# A nanobody against a helical face of XerD

The site on XerD, a bacterial site-specific recombinase, poses a problem of mixed chemistry. Its helices present aromatic and aliphatic side chains that favor burial, while nearby loops carry charges and backbone groups that need water or a polar partner. A binder has to accommodate both.

Target sequence: MVTKFQKFLEKSDLSKSTVTSYVWTINHFLTQYEKIDKENLLAYKGYLIEHFKPQTVNLRLQALNKYLEFISKERLKLKFVKVQQKTSSKMLSAMQITSS

Starting nanobody: QVQLVESGGGLVRTGGSLRLSCAASGSISEFSVFKWYRQAPGLQREWIATIVSNEFVKYASSVEGRFTGSRENEETVYLYLNNLEPEDTAVYYCEVRDVIDGESYWGQGTQVTVSS

Numbering is sequential along each chain and follows no antibody scheme. All structures and binding outcomes here are computed, and none comes from an experiment. Each step mutates the best design so far, the incumbent, and is compared with it. Mutated residues always belong to the binder.

## The CDR2 and CDR3 contacts

Step 1 puts asparagine in place of Ser53, which grazes target Asn27, and glycine in place of Ile100, which rests on target Ile71. Against the incumbent, the variant loses heavily on predicted affinity. It has no reliably modelled pose. Losing the contact between isoleucines and loosening CDR3 could explain this, but the asparagine may share the blame.

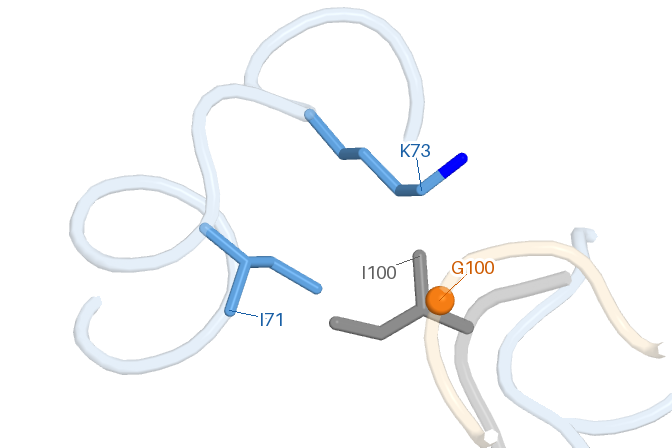
Glycine in place of Ile100 near target Ile71 and Lys73, with the old side chain gray, the new one orange and target residues blue. Dashes in these pictures mark polar contacts in a single prediction; the description keeps to bonds found in a majority of the models.

Step 2 tries arginine in place of Val99, which lies against target Leu30, Glu34 and Ile36 and makes a backbone-to-backbone hydrogen bond with Ile36. When arginine enters the incumbent, predicted binding declines sharply. No dependable pose emerges. Despite the nearby glutamate, a long, charged side chain probably fits poorly so close to the target's backbone.

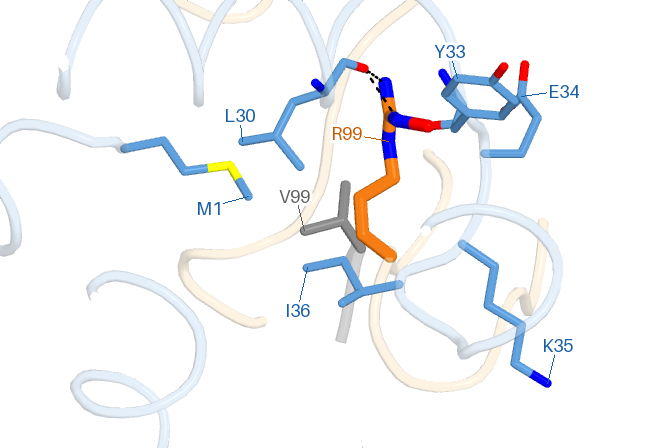
Arginine in place of Val99, with target Leu30, Glu34, Lys35 and Ile36.

Step 3 combines leucine in place of Phe56, whose ring meets target Trp24, Asn27 and His28, with serine in place of Ile100, the partner of target Ile71. When you put both into the binder, predicted affinity falls. The pose is uncertain. Each mutation trims a nonpolar contact, and this step cannot separate their effects.

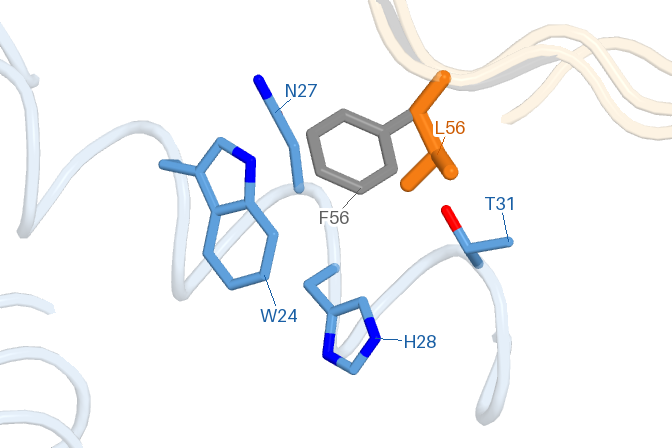
Leucine in place of Phe56, laid onto the earlier design's pose, with target Trp24, Asn27, His28 and Thr31.

Step 4 places alanine at Val99, the residue against target Leu30, Glu34 and Ile36. Predicted binding is about flat against the incumbent, which stays. Alanine keeps the packing and backbone bond with Ile36 but loses the other contacts, while binder Arg71 reaches target Met1. The backbone bond may matter more here than valine's bulk.

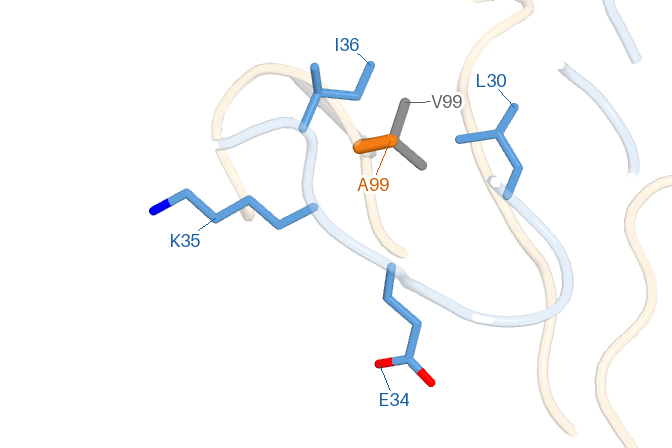
Alanine in place of Val99, with target Leu30, Glu34, Lys35 and Ile36.

## Aromatic rings along the interface

Step 5 has isoleucine in place of Ser53, at the edge of target Asn27, and tyrosine in place of Phe56, which covers target Trp24, Asn27 and His28. The variant ties with the incumbent on predicted affinity and is not kept. Ile53 and binder Phe31 now meet Asn27, binder Val52 leaves it, and Tyr56 shifts to target Thr31. Gains and losses appear to cancel.

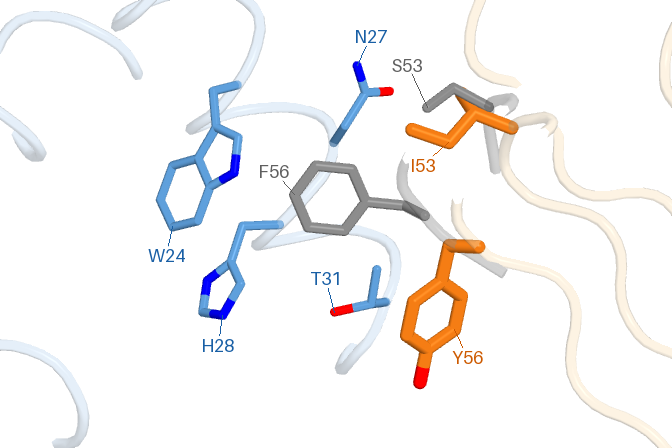
Tyrosine in place of Phe56 and isoleucine in place of Ser53, with target Trp24, Asn27, His28 and Thr31.

Step 6 introduces tyrosine in place of Phe31, which nestles among target Phe5, Ile26, Leu30 and Tyr67. Predicted binding holds steady, and the incumbent remains. The ring now contacts target Ile71 instead, and binder Glu30 loses target Thr3. The hydroxyl may be unwelcome in the nonpolar cluster, but the contacts do not explain why the shift costs so little.

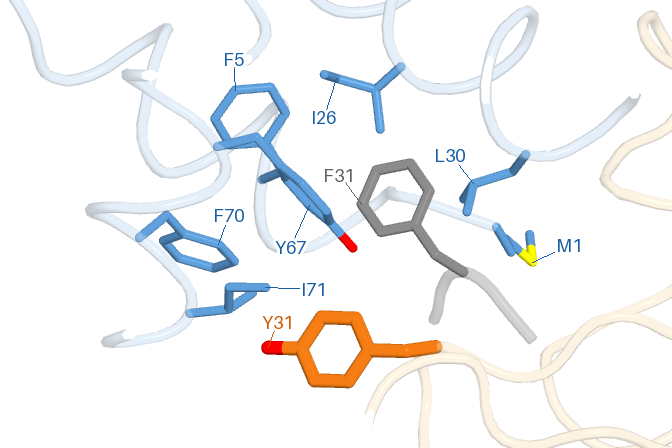
Tyrosine in place of Phe31, with target Phe5, Ile26, Leu30, Tyr67 and Ile71.

Step 7 tests phenylalanine in place of Val99, beside target Leu30, Glu34 and Ile36. When you put this ring into the binder, predicted affinity falls. No trustworthy pose is found. Since alanine is tolerated while arginine and phenylalanine are not, space seems to be the limit, even for a hydrophobic side chain.

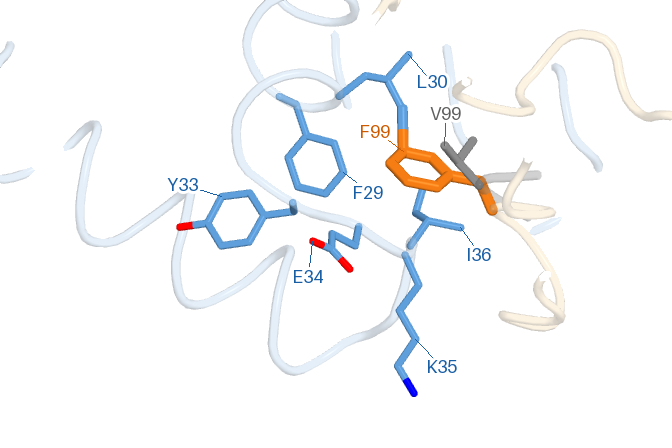
Phenylalanine in place of Val99, with target Phe29, Leu30, Tyr33, Glu34 and Ile36.

Step 8 uses leucine alone in place of Phe56, the ring on target Trp24, Asn27 and His28. Predicted binding is down against the incumbent, and the pose is again unresolved. This mutation can thus produce a loss like that of step 3 without the serine. A flat ring likely suits the tryptophan and histidine better than a branched chain, consistent with the tie in the tyrosine variant.

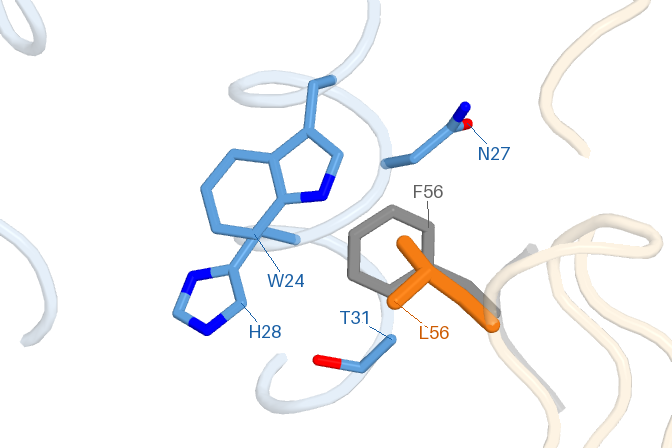
Leucine in place of Phe56, with target Trp24, Asn27, His28 and Thr31.

## Charges in and around the interface

Step 9 pairs tryptophan in place of binder Lys35, which forms a salt bridge with target Glu34, with lysine in place of Val99, next to target Leu30, Glu34 and Ile36. Against the incumbent, the variant loses by a wide margin on predicted affinity. It cannot be placed with confidence. Removing the bridge and crowding position 99 are both plausible causes.

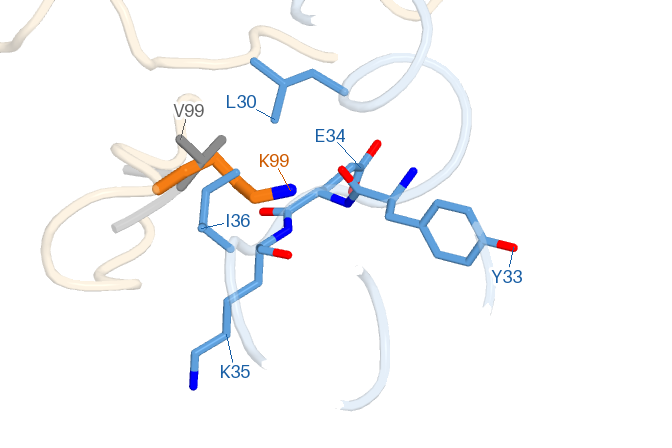
Lysine in place of Val99, laid onto the earlier design's pose, with target Leu30, Glu34, Lys35 and Ile36.

Step 10 puts lysine in place of Arg97, which packs against target Glu34 and also bridges to it, and arginine in place of Gly102, which skims target Lys35. With these in the incumbent, predicted binding declines steeply. No reliable pose remains. Lysine may not reproduce arginine's geometry, and Arg102 may repel the target's lysine, but neither effect is isolated.

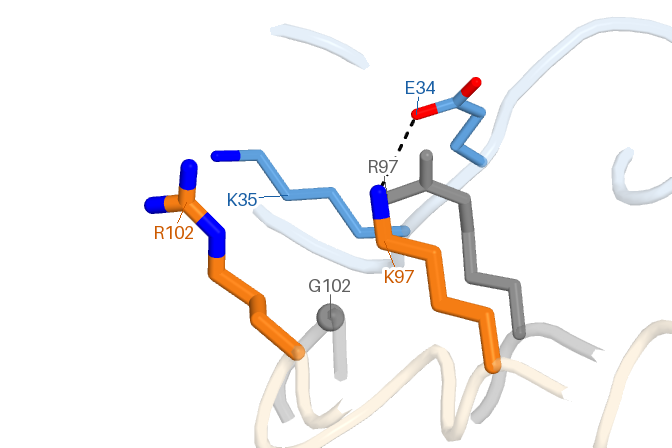
Lysine in place of Arg97 and arginine in place of Gly102, with target Glu34 and Lys35.

Step 11 brings aspartate in place of Glu55, which has no lasting target contact, and threonine in place of Asp101, which only brushes target Lys35. When you put these into the binder, predicted affinity rises, and the variant becomes the incumbent. Asp55 still has no steady partner, and Thr101 remains marginal to Lys35. The contacts explain neither the gain nor which mutation supplies it.

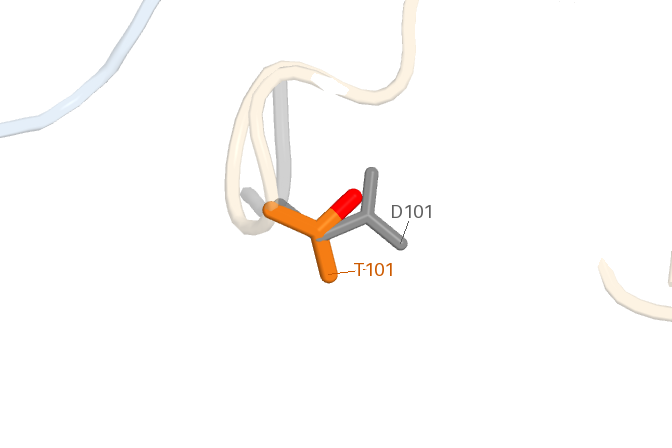
Threonine in place of Asp101, with no target residue near enough to draw.

Step 12 tries isoleucine in place of Gly102, at the fringe of target Lys35. Predicted binding is down against the new incumbent. Isoleucine does pack against that lysine, so an added contact is no guarantee of a gain. The loop may need a backbone shape that glycine adopts more easily.

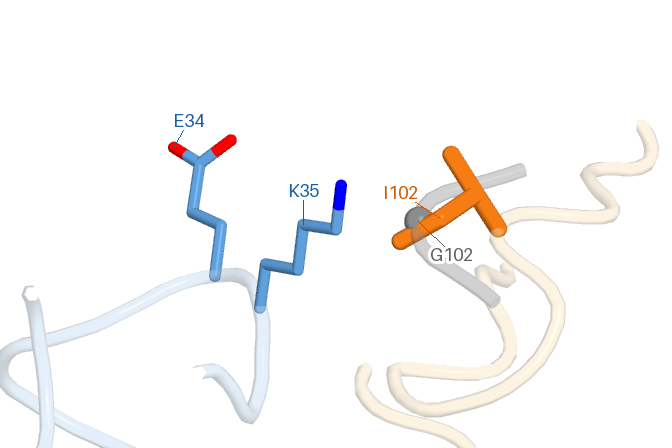
Isoleucine in place of Gly102, with target Glu34 and Lys35.

Step 13 tries lysine in place of the same Gly102, again beside target Lys35. The variant loses badly to the incumbent on predicted affinity, with no settled pose. Repulsion between the lysines may add to the cost of replacing glycine, which would also fit the large loss in the Arg102 variant.

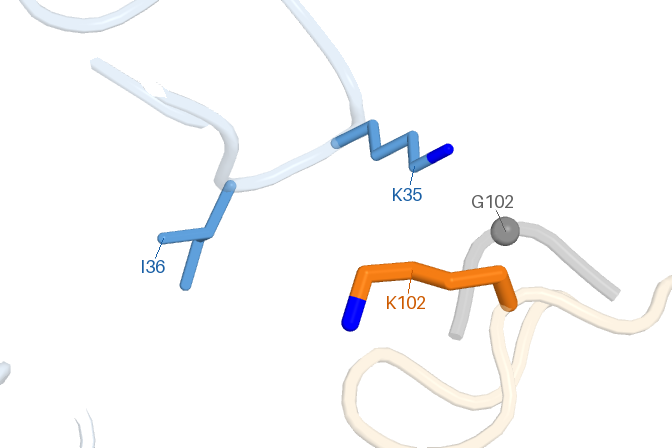
Lysine in place of Gly102, laid onto the earlier design's pose, with target Lys35 and Ile36.

## The target's N-terminus and the neighboring contacts

Step 14 sets leucine in place of Glu30, which lies against target Thr3 and Lys4 and hydrogen-bonds to the backbone of Lys4 and Phe5. When leucine enters the incumbent, predicted binding declines. It touches target Lys4 and Phe70, but the hydrogen bonds are gone. Backbone NH groups at the start of a helix favor an acceptor, which is probably what leucine lacks.

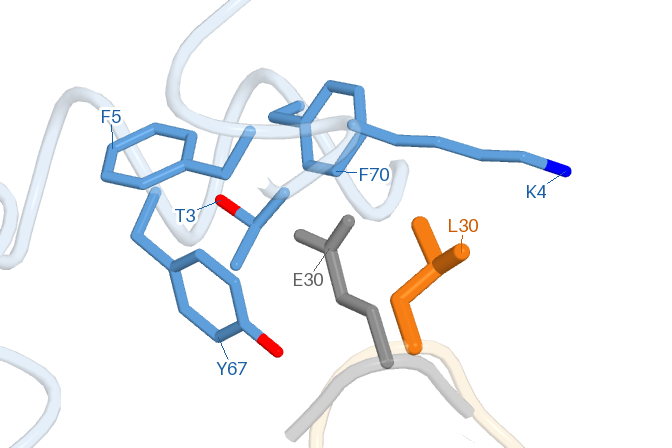
Leucine in place of Glu30, with target Thr3, Lys4, Phe5 and Phe70.

Step 15 combines isoleucine in place of Val57, which has no steady target contact, with proline in place of Val99, the neighbor of target Leu30, Glu34 and Ile36. When you put both into the binder, predicted affinity rises, and both are carried forward.

Pro99 gives up Glu34 but still meets Leu30 and Ile36. It keeps the backbone bond, presumably through its carbonyl, since proline has no NH. Binder Glu74 gains target Met1, while Ile57 stays out of contact. A compact ring may stiffen CDR3 without crowding the site, though the credit could also belong to Ile57.

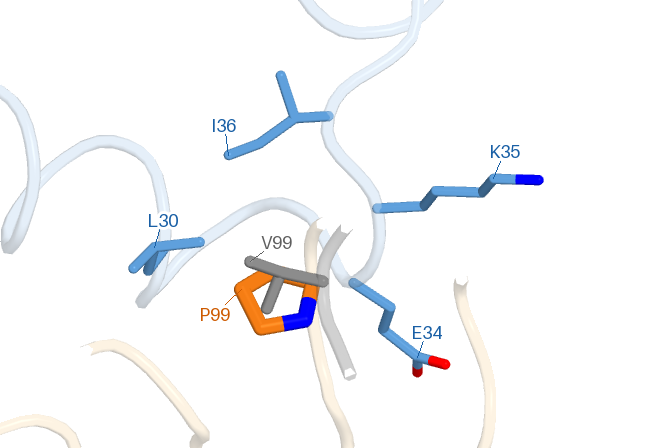
Proline in place of Val99, with target Leu30, Glu34, Lys35 and Ile36.

Step 16 puts alanine in place of Ser32, which has no persistent contact with the target. Predicted binding is up against the incumbent, and the mutation is kept. Alanine has no steady contact either, but adjacent binder Phe31 gains target Asn27. The effect is likely indirect, perhaps through how CDR1 presents that ring.

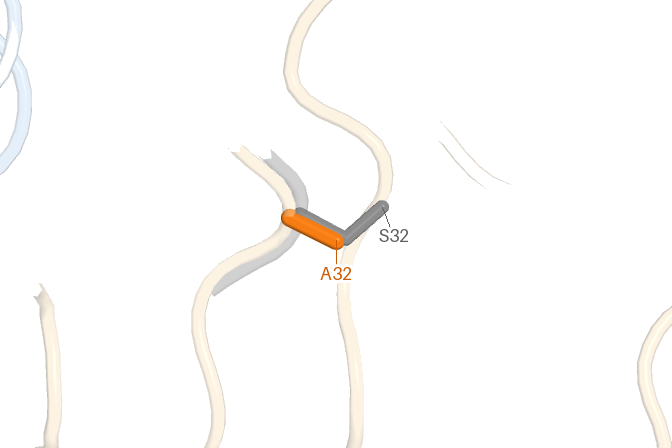
Alanine in place of Ser32, with no target residue near enough to draw.

Step 17 has aspartate in place of Glu30, the residue that meets target Thr3 and Lys4 and bonds to the backbone of Lys4 and Phe5. The variant wins on predicted affinity and replaces the incumbent. Aspartate keeps those interactions, while binder Ser53 now packs against target Asn27 and binder Glu74 against target Thr3. The shorter acid may cap the helix with less flexibility, retaining the acceptor that leucine removes.

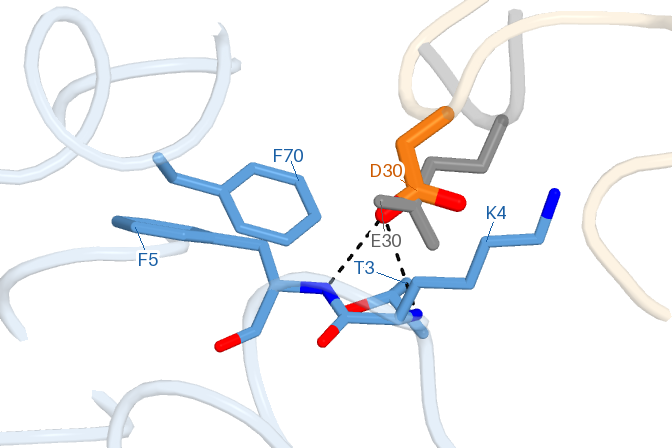
Aspartate in place of Glu30, with target Thr3, Lys4, Phe5 and Phe70.

## The resulting interface

The best design overall is that of step 17, carrying Asp30, Ala32, Asp55, Ile57, Pro99 and Thr101. It is predicted to bind far better than the starting nanobody, with a confidently modelled interface.

Final nanobody: QVQLVESGGGLVRTGGSLRLSCAASGSISDFAVFKWYRQAPGLQREWIATIVSNDFIKYASSVEGRFTGSRENEETVYLYLNNLEPEDTAVYYCEVRDPITGESYWGQGTQVTVSS

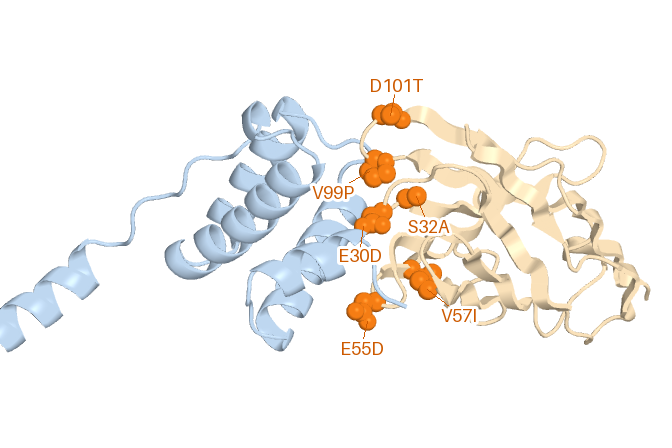
The whole final complex, with the target pale blue, the binder pale orange and side chains that differ from the start as orange spheres.

The predictions favor a short acid at binder position 30, facing the backbone of target Lys4 and Phe5. They also favor aromatic rings at 31 and 56. Phe31 sits among target Phe5, Val23, Ile26, Asn27, Leu30 and Tyr67, and Phe56 covers target Trp24, Asn27, His28 and Thr31, with binder Val52 packing on the same helix. Position 99 calls for a compact residue that preserves the backbone bond to target Ile36.

Binder Lys35 and Arg97 pair with target Glu34, and binder Ile100 covers target Ile71. These seem worth keeping, although none is mutated alone. Small changes away from direct contact, such as Ala32, can also improve predicted binding.

The predictions argue against leucine at 30 or 56, large or long side chains at 99, and replacing Gly102, above all with a positive charge beside the target's Lys35.